# Design review: an antibody Fv against CyaY

The target was the iron-sulfur cluster assembly protein CyaY from Neisseria meningitidis serogroup C.

Target sequence: MMTESEFIRASEALFEHIEDQIDENGWDFDCRFAGNVLTIEAGDGTQIIVNRHTPNQELWIAAKSGGYHFAEQNGKWLATRDSRDFYDVLNEALSAASGEAVEIAEL

Starting heavy (HC) and light (LC) chains, each numbered sequentially: VH: QVQLVQSGAEVKKPGASVKVSCKASGYTFTSYGINWMRQAPGQGLEWMGWISPYNGYTTYADKFQGRVTFTLDTSISTAYMELSRLRSDDTAVYYCARGGDPDFDYVFRYWGQGTLVTVSS VL: DVVMTQSPLSLPVTLGQPASISCRSSQSFVSEILLRWSHWYLQKPGQSPQLLIYLLSNRASGVPDRFSGSGSGTDFTLKISRVEAEDVGVYYCMQSAFGPLTFGQGTKLEIK

Predicted structure:
Amino acid sequence: MMTESEFIRASEALFEHIEDQIDENGWDFDCRFAGNVLTIEAGDGTQIIVNRHTPNQELWIAAKSGGYHFAEQNGKWLATRDSRDFYDVLNEALSAASGEAVEIAEL
Amino acid sequence: QVQLVQSGAEVKKPGASVKVSCKASGYTFTSYGINWMRQAPGQGLEWMGWISPYNGYTTYADKFQGRVTFTLDTSISTAYMELSRLRSDDTAVYYCARGGDPDFDYVFRYWGQGTLVTVSS
Amino acid sequence: DVVMTQSPLSLPVTLGQPASISCRSSQSFVSEILLRWSHWYLQKPGQSPQLLIYLLSNRASGVPDRFSGSGSGTDFTLKISRVEAEDVGVYYCMQSAFGPLTFGQGTKLEIK
């Protein structure tokens, strides 16, 4: 289990990585980080939210169709309900929102 | 058909511990997280945390960190909440609850009947 | 922690009259998607809480259509178009957009 400081550092690094990958690949998303919320907005206004729950040490991907909660295990973020990989869920959501293949590389 | 049945009322002294059980039926126990709430007499609801029966992942609200423990016995589809070092202000009805939709663990559709824990000096 | 403030705390209503309960969060949801993670529960006398409205405006199974939920910004509202005797109890809002999960303090609805 991570310390709170380790969680904050790991989650901040992840959010920065997501922004960098989007910028480097030129995908049509606008990213904004405020408080514990990374908002990723597609060209048509569709939003994907990555929310940080520091007390729970969870990351949360939220979209119109539903939400997934992730905890860190052995260097990976896995869904707390069913162990789906964070990047698989994120990339599916971003690809659906943009209509093109989006692949954020695992950090 | 979904049912959460909790253990009976308890009377405890300050400094003791209490363990409340929550037996689930009518669904696949490992598919949904179990949340714990409490409600002091005449007061509102307070979330204590949750546990995933799928992989054992557990989150406690900060207020209870260090005093509460959630455990499971998947062989009998039962969740447990243990609260230690009891104080008089821990007197409350304790509830277990489960979500109604796998994608929305934090939407509590099914609730246990509640367990009154009285802590008296 | 996000504080959910309900208004009013006590709501006496004449049968057949409409009722409205508001809930305000201490923190902006930032996004309309996160605002949707707002829910309503009813606790009838002597019973466990029951889900009424989830994800801002969806009625739970078995909840009559006289109940509706809406919201914007930091505020969301539960409306009952015509209060019936079975609606007596304490209404709680809850948010699940930010950890830890938090409930409002409750609104007691009574028939006067």

All structures and effects on binding were computed, and none was checked by experiment.

## Design 1: HC Y54 to Q, LC G99 to L

Replacing Y with Q at HC position 54 and G with L at LC position 99 left predicted binding about the same. The starting design had no reliably modeled pose, and these CDR-H2 and CDR-L3 changes did not supply one, so it remained the current lead.

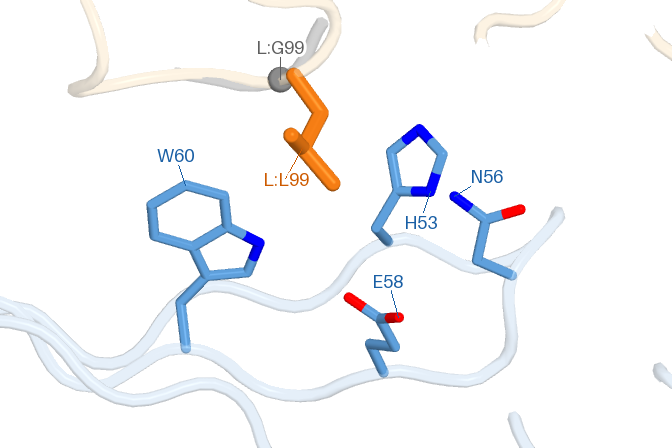
LC G99 to L is shown near target H53, N56, E58 and W60, with the old binder laid onto the new pose, the old residue gray, the new orange and the target blue. These views use one predicted model apiece and draw its polar contacts as dashes; the discussion ignores those that don't recur across predictions.

## Design 2: HC W50 to R, Y57 to V, Y106 to K

The HC replacements W to R at position 50, Y to V at 57 and Y to K at 106 were predicted to weaken binding. The pose remained uncertain, so contacts could not explain why. Losing aromatic surface from CDR-H2 and CDR-H3 may have contributed, and the original residues stayed.

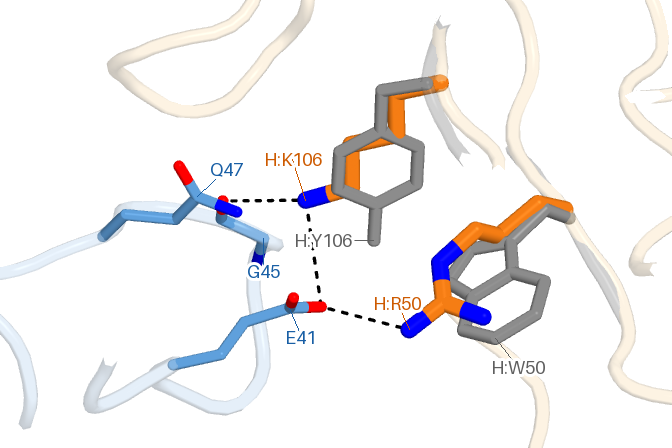
HC Y106 to K and W50 to R appear near target E41, G45 and Q47, with the old binder laid onto the new pose.

## Design 3: HC N55 to S, D103 to R, LC G99 to P

With N to S at HC position 55, D to R at HC 103 and G to P at LC 99, the Fv was far more likely to bind, by the model. A credible pose emerged. HC S55 in CDR-H2 hydrogen-bonded to the backbone of target T80, HC R103 in CDR-H3 paired backbone to backbone with target G67, and LC P99 rested against target H53.

The backbone bond did not itself require arginine, and no single replacement could be credited. The design became the current lead.

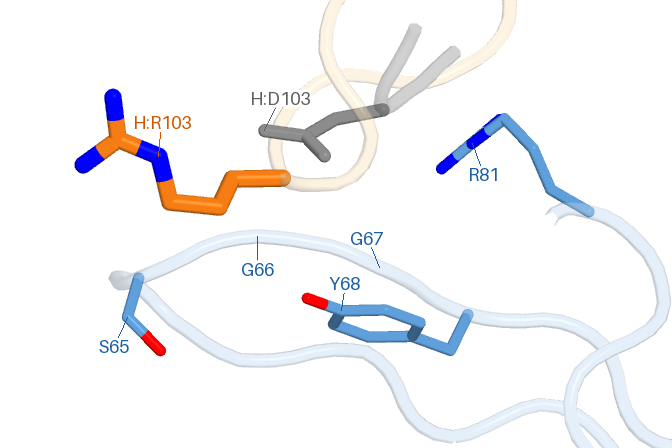
HC D103 to R is shown beside target S65, G66, G67, Y68 and R81.

## Design 4: HC D105 to P, LC F29 to D

Together, D to P at HC position 105 and F to D at LC position 29 were predicted to strengthen binding. In CDR-H3, a salt bridge to target R81 gave way to proline lying against target W60, a natural partner for its nonpolar ring. In CDR-L1, F29 had made no lasting contact, whereas D29 formed backbone hydrogen bonds with target R32 and Q47. Either change could have driven the gain, and both were carried forward.

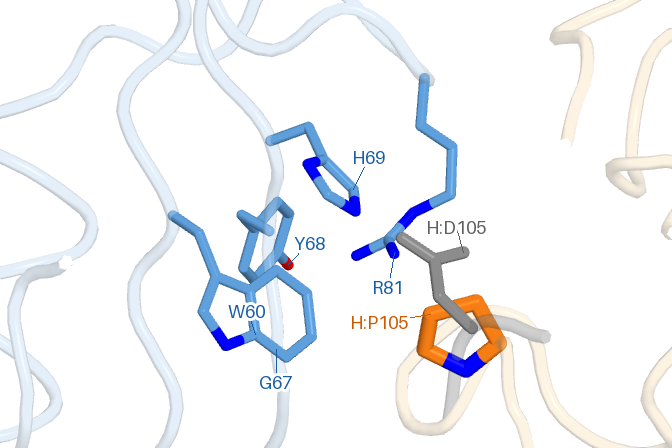
HC D105 to P appears among target W60, G67, Y68, H69 and R81.

## Design 5: LC D29 to E, V30 to Y, L35 to A

The LC replacements D to E at position 29, V to Y at 30 and L to A at 35, all in CDR-L1, were computed to be unfavorable. LC E29 kept the backbone bond to target Q47 but lost that to R32. LC Y30 reached target V37 and I49, while position 35 stayed out of steady contact. HC P105 also slipped off target W60. The losses may have outweighed the new packing, and the set was dropped.

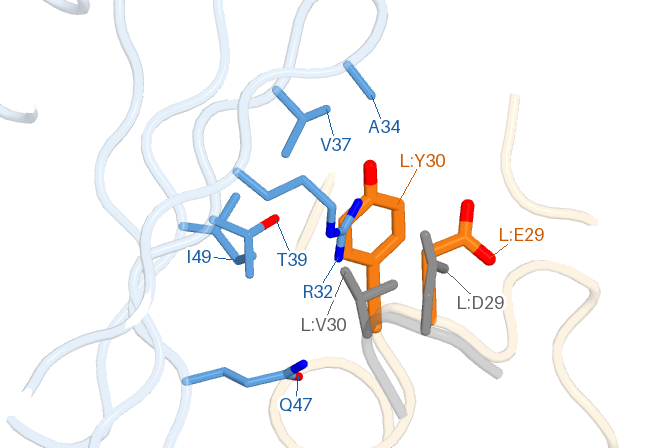
LC V30 to Y and D29 to E are drawn with target R32, V37, T39, Q47 and I49.

## Design 6: HC G33 to D

The design with G to D at HC position 33 was predicted to bind more tightly. Glycine at this CDR-H1 site had no steady partner, but aspartate lay against target R81 and formed a salt bridge. This plausibly restored the charge pairing given up in design 4, while HC P105 stayed on target W60 and now met R81 too. It became the current lead.

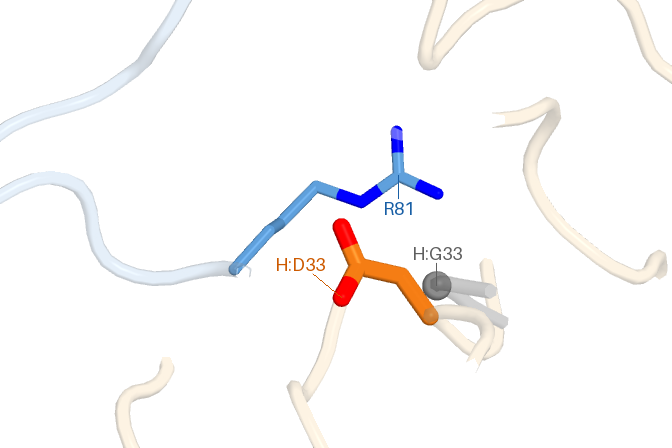
HC G33 to D is shown with target R81.

## Design 7: LC V30 to F

Changing V to F at LC position 30 was predicted to be harmless but brought no gain. Valine had only grazed target R32, T39 and Q47, whereas phenylalanine covered the hydrophobic V37 and I49. Losses elsewhere, including a hydrogen bond from HC Y57 to target E58, may have offset that packing. The current lead was unchanged.

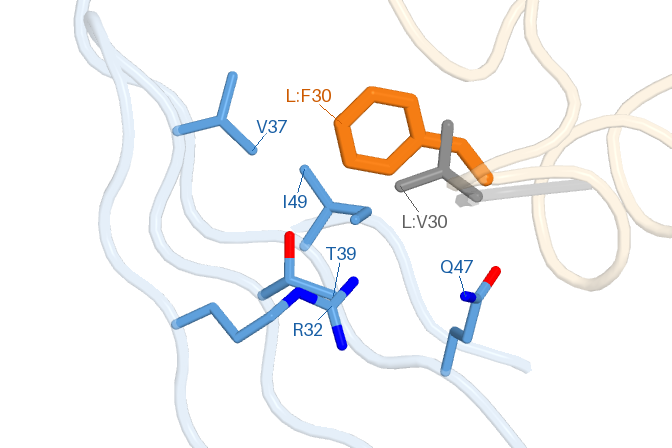
LC V30 to F appears beside target R32, V37, T39, Q47 and I49.

## Design 8: HC R109 to D

The replacement of R with D at HC position 109 was predicted to weaken binding greatly. Neither residue made steady target contact, yet HC D33 lost its salt bridge and packing with target R81. Reversing a charge at the base of CDR-H3 may have disturbed the loops indirectly, though the contacts did not establish a cause. HC R109 was kept.

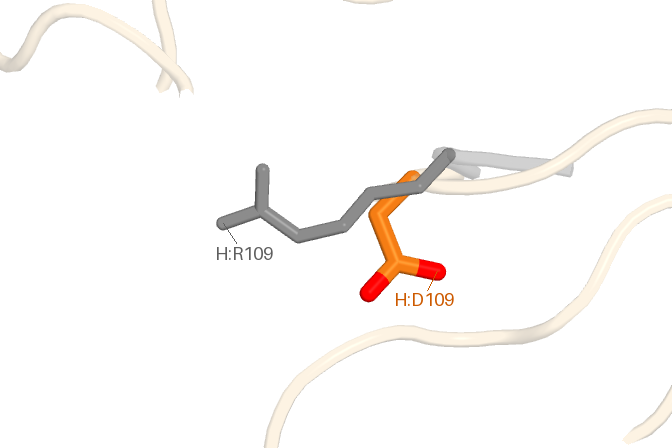
HC R109 to D is shown with no target residue near enough to draw.

## Design 9: LC V30 to F, S96 to G

Combining V to F at LC position 30 with S to G at LC position 96 left the Fv about as likely to bind, by the model. LC F30 again met target V37 and I49, and position 96 in CDR-L3 only brushed target W60 with either residue. The salt bridge from HC D33 to target R81 disappeared without a net penalty. Neither replacement was adopted here.

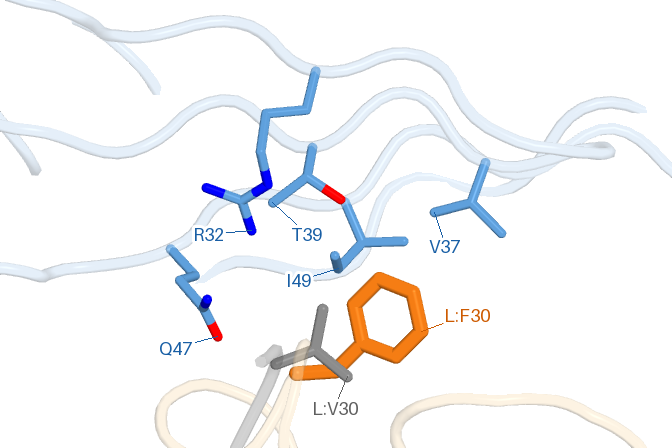
LC V30 to F is drawn near target R32, V37, T39, Q47 and I49.

## Design 10: HC P102 to W, P105 to S

The CDR-H3 replacements P to W at HC position 102 and P to S at HC position 105 were computed to be highly unfavorable. Both new residues hydrogen-bonded to target R81, W102 through its backbone. However, HC position 105 lost its packing on target W60, and HC D33 lost its salt bridge. Removing the prolines may also have loosened the loop, and both stayed in the current lead.

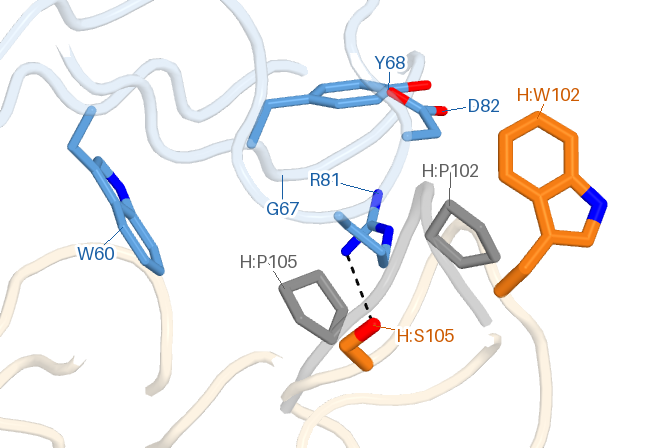
HC P102 to W and P105 to S appear with target W60, G67, Y68, R81 and D82.

## Design 11: LC V30 to F, F98 to L

Pairing V to F at LC position 30 with F to L at LC position 98 was predicted to strengthen binding slightly. LC F30 settled on target V37 and I49, while L98 in CDR-L3 kept its predecessor's contacts with that same patch and added target N51. Since F30 alone had been neutral, leucine probably tipped the balance, perhaps by sharing the patch more easily than another ring. Both entered the current lead.

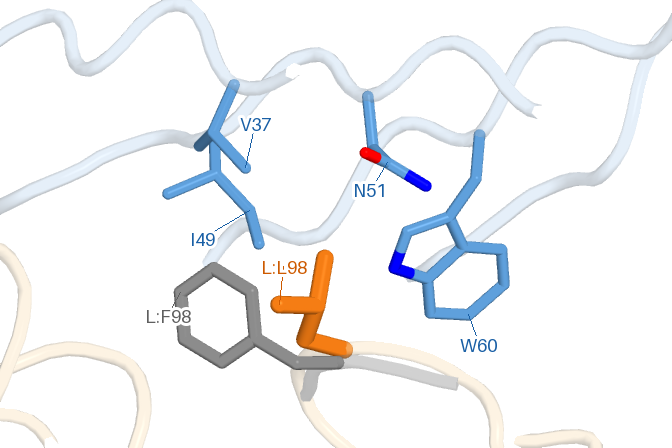
LC F98 to L is shown against target V37, I49, N51 and W60.

## Design 12: HC G99 to P

Changing G to P at HC position 99 was computed to be neutral. This CDR-H3 site had no steady target contact in either form. HC D33 lost its salt bridge while HC W50 gained a hydrogen bond to target H69, among shifts that may have canceled out. Glycine was retained.

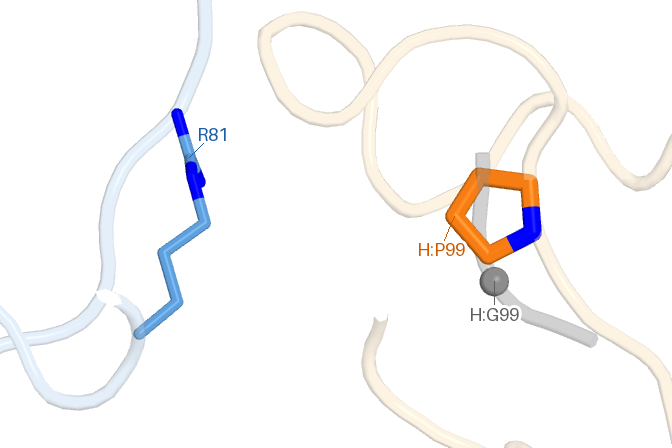
HC G99 to P is drawn with target R81.

## Design 13: HC T59 to Y

The CDR-H2 replacement of T with Y at HC position 59 was predicted to be helpful. Threonine had hydrogen-bonded to target E58, whereas the larger tyrosine spread across target H53, N56 and H69, and HC W50 now lay against E58. Broad ring packing apparently outweighed the lost bond, and this became the current lead.

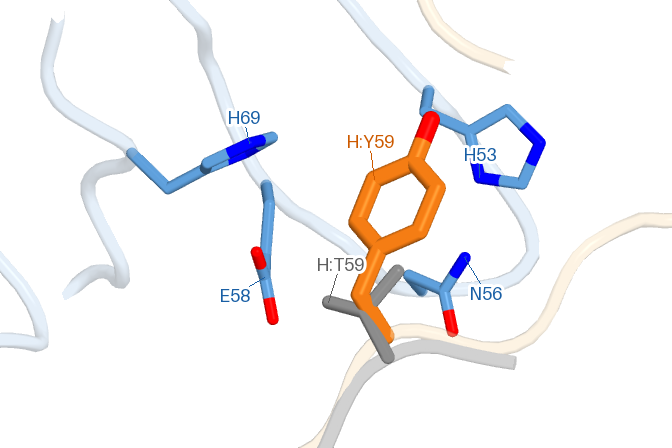
HC T59 to Y appears among target H53, N56, E58 and H69.

## Design 14: HC Y54 to T, P105 to T

With Y to T at HC position 54 and P to T at HC position 105, the Fv was predicted to bind far more weakly. HC Y54 had covered target R81, D82 and S83, but T54 reached only R81. HC T105 hydrogen-bonded to that arginine but left target W60, and the HC D33 salt bridge broke. As in design 10, new hydrogen bonds seemed a poor exchange for ring packing. The pair was discarded.

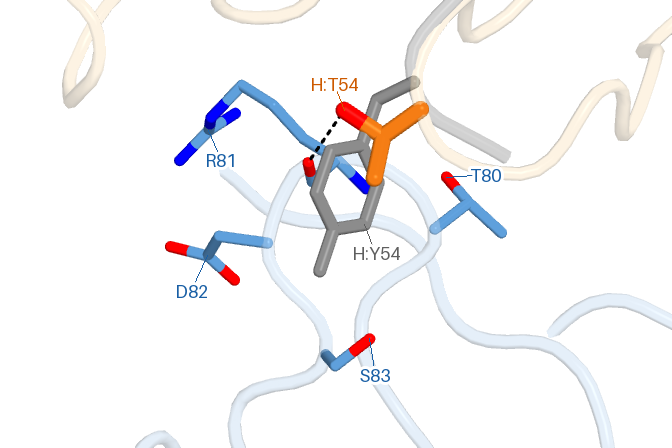
HC Y54 to T is shown beside target T80, R81, D82 and S83.

## Design 15: HC P105 to D, LC D29 to E, F30 to V

The combination of P to D at HC position 105, D to E at LC 29 and F to V at LC 30 was predicted to be harmful. HC D105 took over the salt bridge to target R81 from HC D33 and gave up packing on target W60. LC E29 preserved the backbone bonds, while V30 touched target T39 instead of V37 and I49. Lost nonpolar contact was a plausible cause, and the current lead stood.

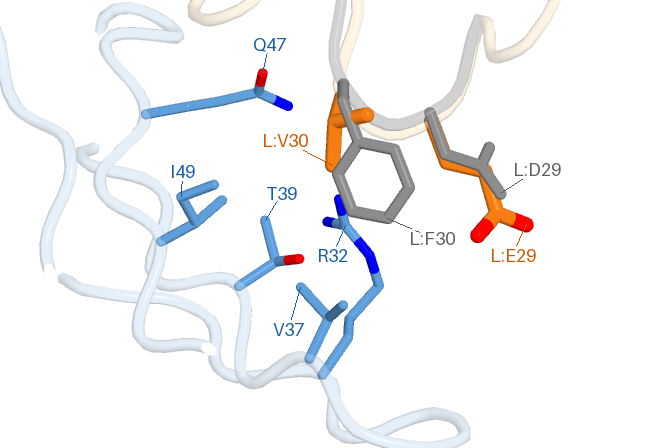
LC F30 to V and D29 to E are drawn with target R32, V37, T39, Q47 and I49.

## The resulting design

Design 13 was the best overall, with a confidently modeled interface and far better predicted binding than the start. It carried the new residues HC D33, S55, Y59, R103 and P105, and LC D29, F30, L98 and P99.

Final sequence: VH: QVQLVQSGAEVKKPGASVKVSCKASGYTFTSYDINWMRQAPGQGLEWMGWISPYSGYTYYADKFQGRVTFTLDTSISTAYMELSRLRSDDTAVYYCARGGDPRFPYVFRYWGQGTLVTVSS VL: DVVMTQSPLSLPVTLGQPASISCRSSQSDFSEILLRWSHWYLQKPGQSPQLLIYLLSNRASGVPDRFSGSGSGTDFTLKISRVEAEDVGVYYCMQSALPPLTFGQGTKLEIK

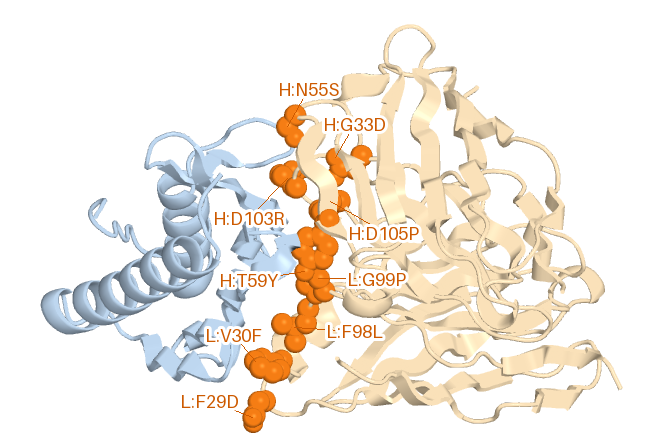
The whole complex is shown with the target pale blue, the binder pale orange and side chains that differ from the start as orange spheres.

## What the predictions favored

Around target R81, the predictions favored aspartate at HC 33, although its salt bridge was sometimes lost without cost. Beside target H53, N56 and H69, they favored tyrosine's broad ring at HC 59. These were the only gains traced to lone replacements.

Evidence from combined changes supported proline at HC 105 against target W60, tyrosine at HC 54 over target R81 to S83, and aromatics at HC 50, 57 and 106. Target V37 and I49 suited the nonpolar LC F30 and L98, for a slight predicted gain. Hydrogen bonds involving backbone tied HC S55 to target T80, HC R103 to target G67, and LC D29 to target R32 and Q47. LC I33 and W37 also packed around target A62 but were never varied.

The predictions argued against aspartate at HC 109, despite its lack of steady contact. They also disfavored combinations that put small polar residues at HC 105, lengthened LC D29 to glutamate, or removed several HC aromatics at once.